Mutating a nanobody against a Hyphomicrobiaceae surface antigen domain

The target was a surface antigen domain-containing protein from Hyphomicrobiaceae.

Target sequence: MAEESGAEEVAAVTTGHEPQGLNALKSSLEQSDRAVALQALQMALTELGDGVTLVWRRPASKLAGRIKPVSAFRDDQGRICRHVLYSLALGTYEKKIEGVACREENGHWAIAG

Starting nanobody, numbered sequentially rather than by an antibody scheme: DVQLVESGGGLVQPGGSLRLSCAASGRTFSLPYMGWFRQAPGKEREFVVAINLSGFRFDAVSLEGRFTISRDNAKNTVYLQINSLRPEDTAVYYCASKTRGSSGRYSVSDAFDYWGQGTLVTVSS

Predicted complex (target, then binder):
Amino acid sequence: MAEESGAEEVAAVTTGHEPQGLNALKSSLEQSDRAVALQALQMALTELGDGVTLVWRRPASKLAGRIKPVSAFRDDQGRICRHVLYSLALGTYEKKIEGVACREENGHWAIAG
Amino acid sequence: DVQLVESGGGLVQPGGSLRLSCAASGRTFSLPYMGWFRQAPGKEREFVVAINLSGFRFDAVSLEGRFTISRDNAKNTVYLQINSLRPEDTAVYYCASKTRGSSGRYSVSDAFDYWGQGTLVTVSS
């Protein structure tokens, strides 16, 4: 779900069809929240074993994100890849997303699509 | 050129509390992330908690909220409050920091770069 072409959040928020909670979540996001979510993804994929959940939280806010690596495999190019569940939450509203990220030669994890 | 010095470890009874400190020193720098890892005897080092310059906190959920990090940016110091201590919390606790990449743009290192020597926490039962 990187901010870039992972776009499920954008598709889910087409006007007139979304629950109020999802609209509130989207309007609460700042540029810095998106940057932190990506950094949390890197931290979780680098530092945590499968099944362990990382939670990140904005100070003095109900905005939180969760990231759980769930399994690992090697792709056809020999890269280490991990299945990951991640979510954003605001109060009782939560958007959950599944994805795959692969570790590049420089150590950075990139969303595989 | 960056040194991290932990303090505050010691012997405590189960159910007790400790506050660890980690002060960063050395050449002028910005440390976007500081955090804590621990290593129990016979186990691999594991992530505990981290905090960035803006106060965002990163917690491993399995620790049940007993570990709280805070940061004093003016002093380049982070603190770890450990409550409701259990014998399984016995470990060497390491402070770690993550710097920006060498270019400052498109940083490629996401691992923690600098590590302290550790401070021992022993929870007797």

Every structure and binding outcome described here was predicted by computer, and none was measured in an assay.

We begin with the nanobody mutant Y33W/N52L/F56G/D110E. In CDR1, Tyr33 had hydrogen-bonded to target Gln39 and leaned on Met43. In CDR2, Asn52 had grazed target Val36, while Phe56 lay against Val36 and the stretch from Trp56 to Pro59. Asp110, in CDR3, had met target Gln42 and hydrogen-bonded to His108. The mutant was a far poorer predicted binder, so the starting design remained the incumbent, the best so far. No reliable bound structure emerged. Glycine removes a ring and loosens the backbone, but any of the mutations could have been responsible.

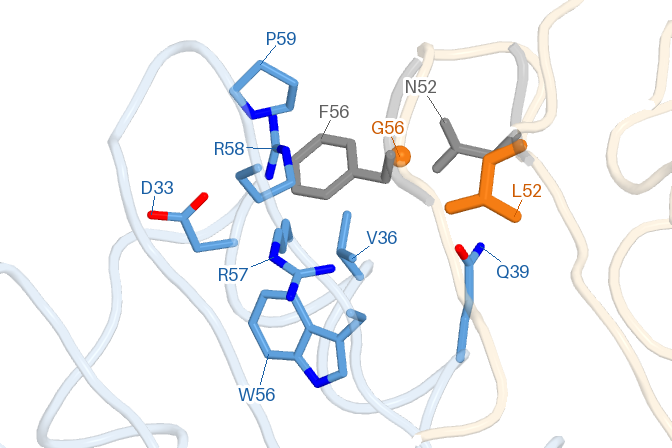
F56G and N52L near target Val36, Gln39 and Trp56 to Pro59, with old side chains in gray, new ones in orange and target residues in blue. Throughout, dashed lines are the polar contacts of just the one model drawn; the text follows the consensus of the predictions, so the two can differ.

Next came A50F/R57K/F58I/F112Y. The nanobody's Ala50 had rested on target Met43, and its Arg57 had paired backbones with the target's own Arg57. Its Phe58 had covered a hydrophobic patch where target Val36, Ala40 and Met43, on a helix, meet Leu54 and Trp56, on a strand. Its Phe112 had only brushed target Met43 and Glu47. This too was a much poorer predicted binder, and it was dropped. Its placement was uncertain, though adding bulk at 50 while removing the ring at 58 may have spoiled the fit around Met43.

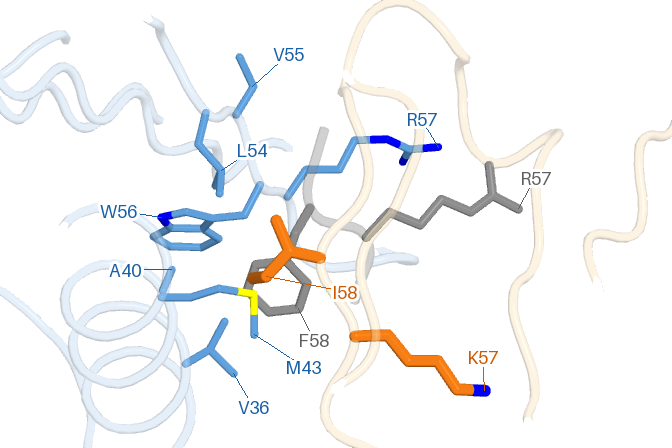
F58I and R57K beside target Val36, Ala40, Met43 and Leu54 to Arg57.

N52D/G55P changed CDR2 residues with only glancing contacts, Asn52 with target Val36 and Gly55 with target Arg57 and Pro59. The result was a far poorer predicted binder, and the incumbent stayed. With no trustworthy complex to inspect, we can only suspect that proline forbade a loop shape that glycine allowed, or that the new charge was unwelcome.

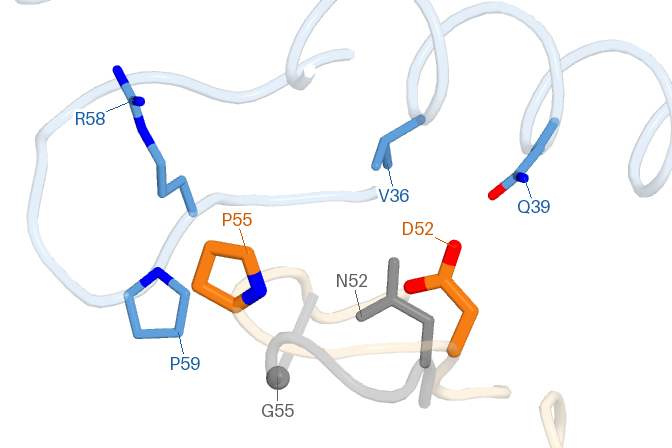
G55P and N52D near target Val36, Gln39, Arg58 and Pro59.

Y33T/F56I/F58L/V108I replaced the nanobody's tyrosine on target Gln39 and Met43, both phenylalanines around target Val36 and Trp56, and a CDR3 valine that had touched target Asn106. It proved a much poorer predicted binder and was set aside. The binding mode was unresolved. Isoleucine and leucine are hydrophobic, but they may not have reproduced the broad faces of the rings.

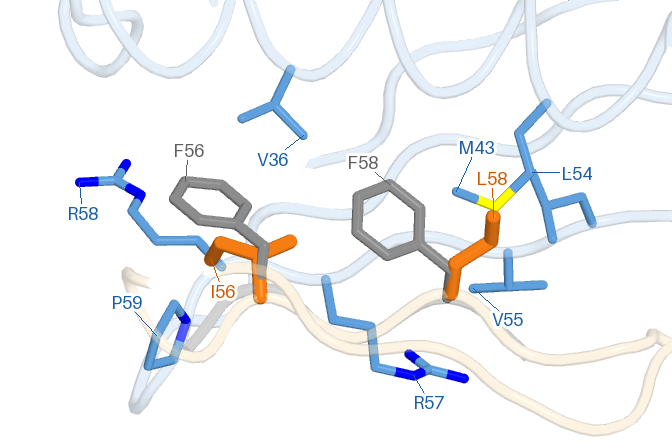
F56I and F58L, overlaid on the earlier design's pose, with target Val36, Met43, Leu54 and Arg57 to Pro59.

Y33T/S54N/R57T/V108I repeated the mutations facing target Gln39 and Asn106. It also changed the nanobody's Ser54, which had skimmed target Pro59, and its backbone-paired Arg57. Here we had a better predicted binder, and it became the incumbent. Thr33 kept the hydrogen bond to target Gln39, which Phe58 now also reached. Asn54 still skimmed Pro59, Thr57 kept the backbone pairing, and Ile108 had no lasting contact. Threonine suits strands, and it removed a positive charge near target Arg57 and Arg58, which may have helped, although no mutation was isolated. The contrast with the previous mutant cast suspicion on F56I/F58L.

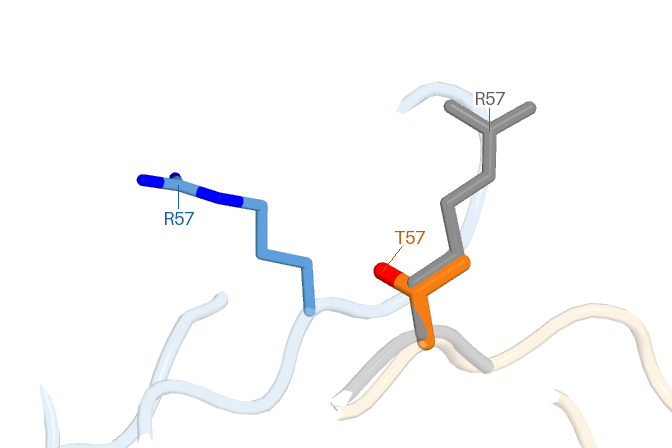
R57T opposite target Arg57.

F58W/D110S enlarged the ring on the target's hydrophobic patch and removed the aspartate that had hydrogen-bonded to target His108. It came out a far poorer predicted binder and was not kept. Trp58 hydrogen-bonded to the backbone of target Val36 but lost Met43, while Ser110 merely brushed target Gln42 and Thr46. The nanobody's Asp59 gained a salt bridge to target Arg57. The larger ring may have fitted less well, or the His108 bond may have been missed.

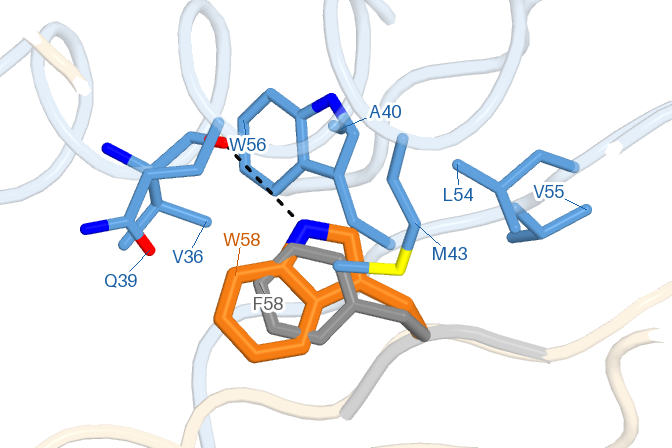
F58W among target Val36, Gln39, Ala40, Met43, Leu54 and Trp56.

N52T/G55L/F56L/F58V reworked much of CDR2. Asn52 had lightly touched target Val36 and Gln39, Gly55 had done the same with target Arg57 and Pro59, and the phenylalanines had flanked target Val36 and Trp56. A much poorer predicted binder resulted, leaving the incumbent in place. No dependable structure was obtained. Plausibly valine left the patch underfilled, or the loop again needed its glycine.

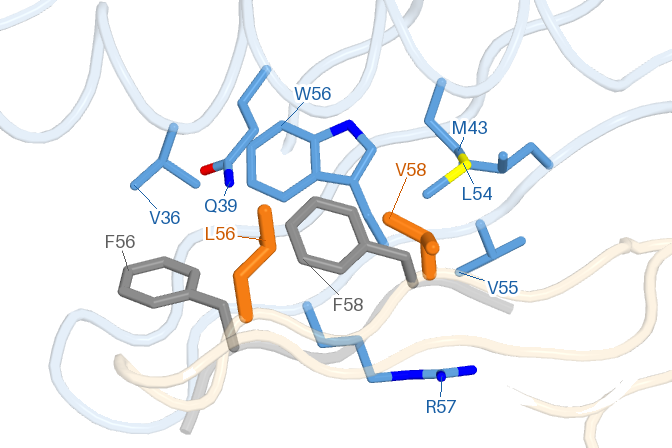
F58V and F56L near target Val36, Gln39, Met43 and Leu54 to Arg57.

T33F/F56I/F58L/Y106R changed those same nanobody rings, along with Thr33, the partner of target Gln39, and CDR3 Tyr106, which had grazed target Leu38 and His108. This was a far poorer predicted binder and was discarded. Phe33 lay against target Gln39 and Met43 without a hydrogen bond. Ile56 kept only target Val36 and Arg58, Leu58 lost Val36 and Gln39, and Arg106 found no stable partner. Asp59 again bridged to target Arg57, but that apparently could not offset the losses elsewhere.

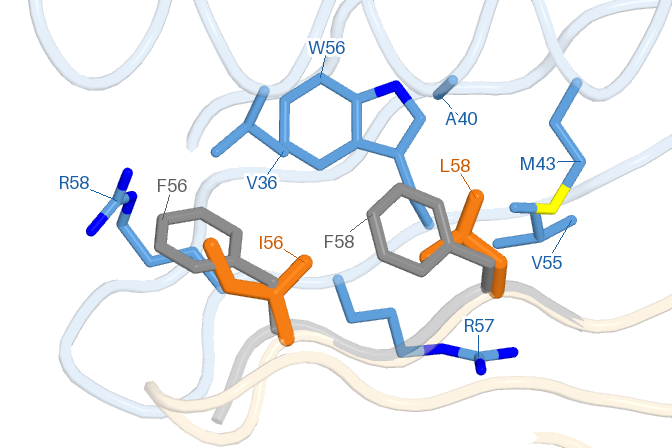
F58L and F56I beside target Val36, Ala40, Met43 and Val55 to Arg58.

T57D was a single mutation, at the nanobody residue whose backbone had paired with target Arg57. It gave a poorer predicted binder, so threonine stayed. Yet the backbone pairing survived, and both Asp57 and Asp59 formed salt bridges with that arginine. The contacts do not explain the decline. Perhaps aspartate's weak preference for strands, or repulsion between neighboring acids, outweighed the attraction.

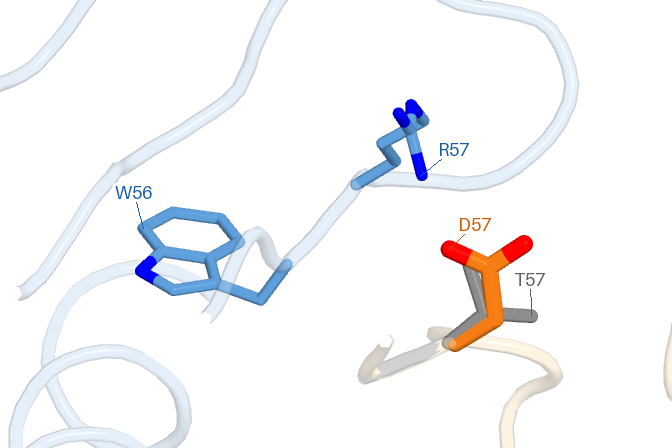
T57D next to target Trp56 and Arg57.

F56G/T57W removed the ring that had lain on target Val36, Trp56, Arg58 and Pro59, and put a larger one at the adjacent backbone-paired position. The mutant was a much poorer predicted binder and went no further. Its position on the target could not be established. A flexible glycine beside a bulky tryptophan may have unsettled the pairing.

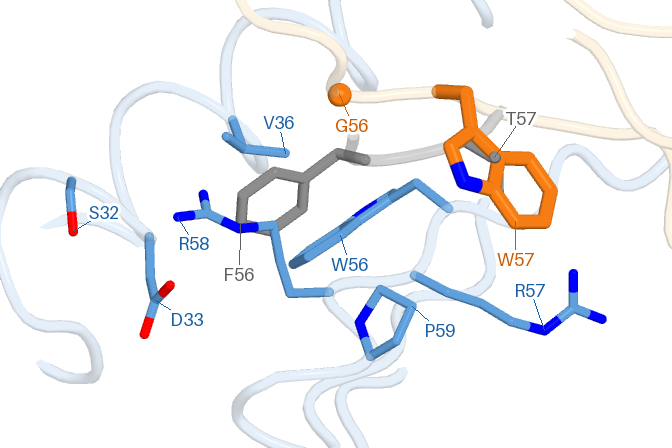
F56G and T57W near target Asp33, Val36 and Trp56 to Pro59.

F56D, on its own, exchanged that ring on target Val36, Trp56, Arg58 and Pro59 for a small acid. It was a better predicted binder and took over as incumbent. Asp56 still touched target Val36 and Arg58, and now formed a salt bridge with Arg58. Elsewhere, Asn52 hydrogen-bonded to target Gln39, framework Phe47 met target Glu47, and Ala50 settled against Met43. So the ring at 56 was dispensable. The likely gain was a complementary charge, something glycine, isoleucine and leucine could not offer.

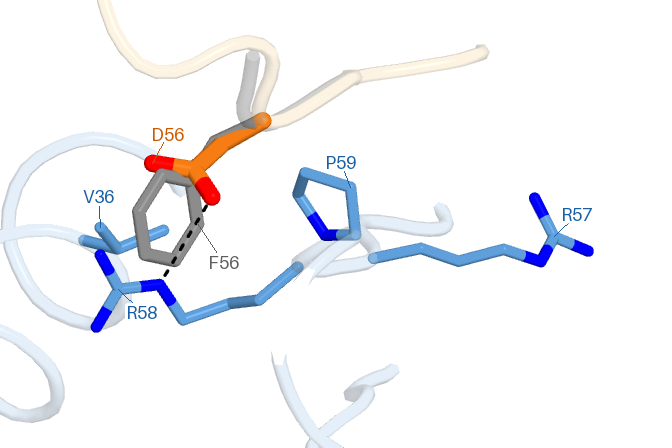
F56D, with the old binder overlaid on the new pose, beside target Val36 and Arg57 to Pro59.

D59V/F112R followed. The nanobody's Asp59 had paired backbones with target Val55 and made a salt bridge to target Arg57, while Phe112 had scarcely reached target Glu47. This made a better predicted binder, and both mutations were carried forward. Val59 kept the backbone bond without the salt bridge, and Arg112 had no persistent contact. The nanobody shifted, bringing framework Glu64 against target Val55 and taking Ile108 away from target His108. Valine's liking for strands may have favored the pairing, but a contribution from Arg112 cannot be excluded.

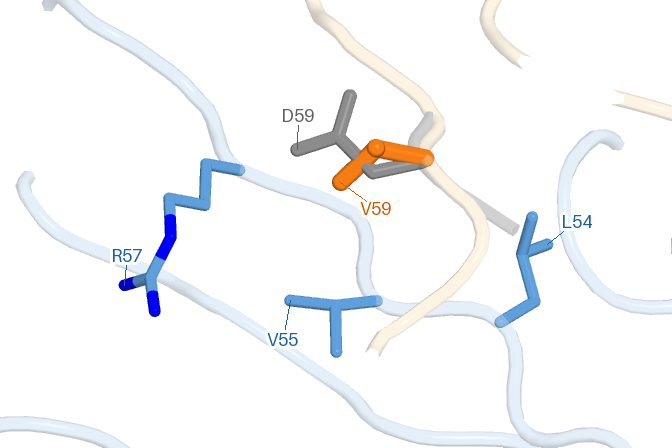
D59V alongside target Leu54, Val55 and Arg57.

N52Q/D56Y/F58M/V59E altered the nanobody's partners for target Gln39, Arg58, the hydrophobic patch and the Val55 backbone, respectively. It was a poorer predicted binder, and the incumbent held. Gln52 and Glu59 preserved the hydrogen bonds. Tyr56 spread widely and hydrogen-bonded to target Ser32 and Asp33, but the salt bridge was gone, and Met58 lost target Val36, Met43 and Trp56. As the nanobody moved, Thr33, Ala50 and Glu64 lost contacts too. New bonds at the rim seemingly did not repay losses at the center.

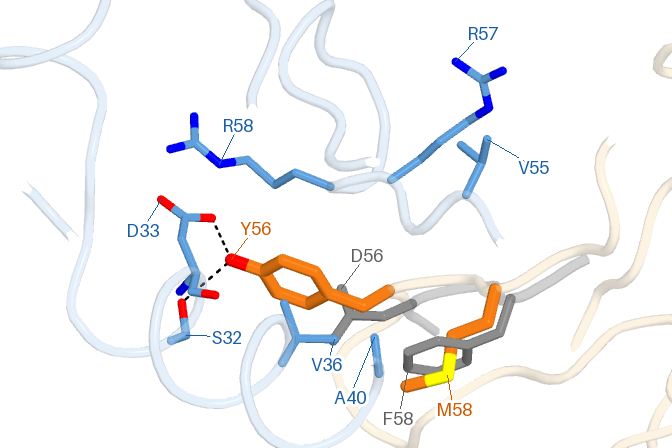
D56Y and F58M near target Ser32, Asp33, Val36, Ala40, Arg57 and Arg58.

A50M/G101Y enlarged the alanine on target Met43 and a CDR3 glycine that had no regular contact. The mutant was a comparable predicted binder and was not adopted. Met50 stayed on Met43, while Tyr101 lay along the target helix from Gln39 to Glu47 and hydrogen-bonded to Glu47. The contacts alone do not explain why this added surface brought no gain.

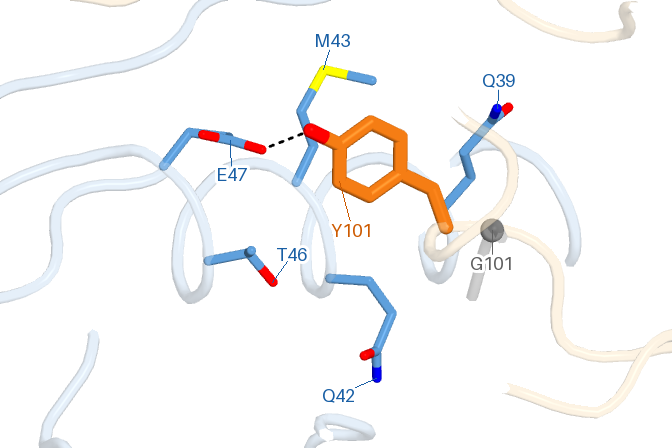
G101Y against target Gln39, Gln42, Met43, Thr46 and Glu47.

F58I singled out the ring that had spanned target Val36, Gln39, Ala40, Met43, Leu54 and Trp56. A poorer predicted binder came of it, and phenylalanine was retained. Ile58 no longer reached Val36 or Gln39, and Asn52 lost its bond to Gln39, although framework Val61 gained target Leu54. This was direct evidence that position 58 mattered, probably because phenylalanine filled the space between helix and strand.

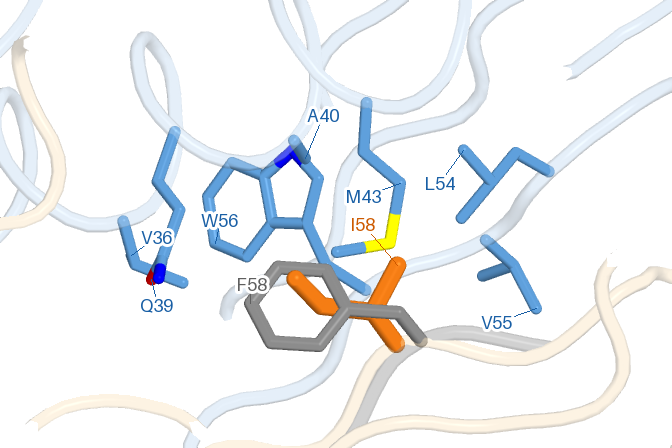
F58I among target Val36, Gln39, Ala40, Met43, Leu54 and Trp56.

S103Q lengthened a CDR3 residue that had made no consistent contact with the target. It was neither a better nor a poorer predicted binder to any clear degree, so the incumbent stood. Gln103 just reached target Thr46 and Glu47. Tyr106 gained a hydrogen bond involving backbone with target Arg103, and Ile108 met target Asn106 and Gly107. These contacts were presumably too peripheral to matter much.

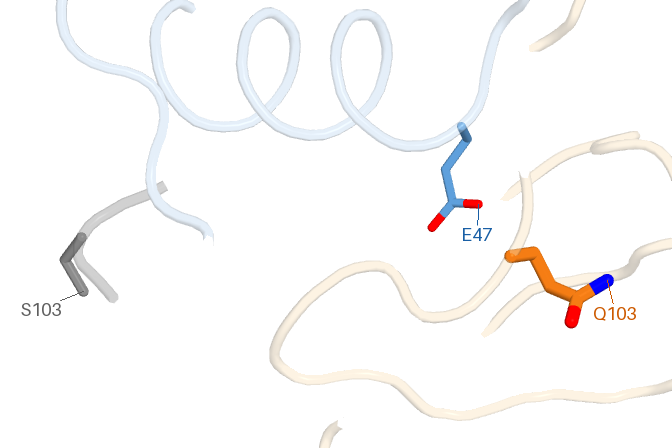
S103Q, with the old binder overlaid on the new pose, near target Glu47.

The best design overall carried Y33T/S54N/F56D/R57T/D59V/V108I/F112R. It was a far better predicted binder than the start, with a confidently modelled interface.

Final nanobody: DVQLVESGGGLVQPGGSLRLSCAASGRTFSLPTMGWFRQAPGKEREFVVAINLNGDTFVAVSLEGRFTISRDNAKNTVYLQINSLRPEDTAVYYCASKTRGSSGRYSISDARDYWGQGTLVTVSS

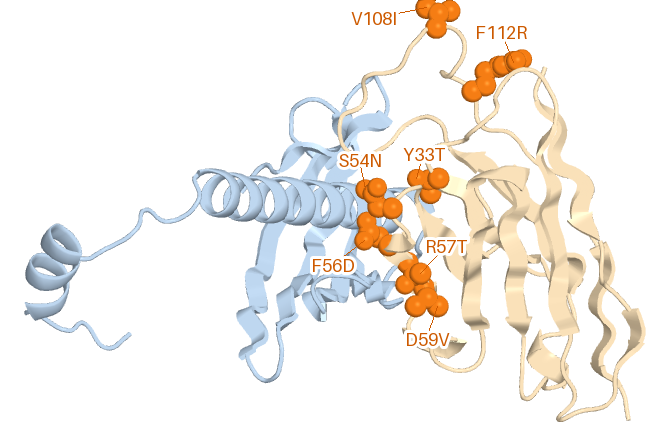
The final complex, with the target in pale blue, the nanobody in pale orange and the side chains that differ from the start as orange spheres.

What did this target want? The predictions favored a phenylalanine at nanobody position 58, filling the patch around target Val36, Ala40, Met43, Leu54 and Trp56, with Phe47 and Ala50 alongside on Met43. They favored backbone pairing from nanobody positions 57, 59 and 61 to target Arg57, Val55 and Thr53, with strand-friendly threonine or valine at those positions. At 56 they favored aspartate, facing target Arg58. Around this core, the best model had small polar residues at 33 and 52 bonding to target Gln39, Phe37 and Lys98 meeting target Glu47, and Glu64 forming a salt bridge with target Arg57.

The predictions argued against replacing the nanobody's Phe58, since every mutant that did so fared worse, and against aspartate at 57 despite its salt bridge. Replacing Gly55 also looked risky, though it was never tested alone. Extra CDR3 contacts brought no clear predicted benefit, so the models favored putting the fit of CDR2 first.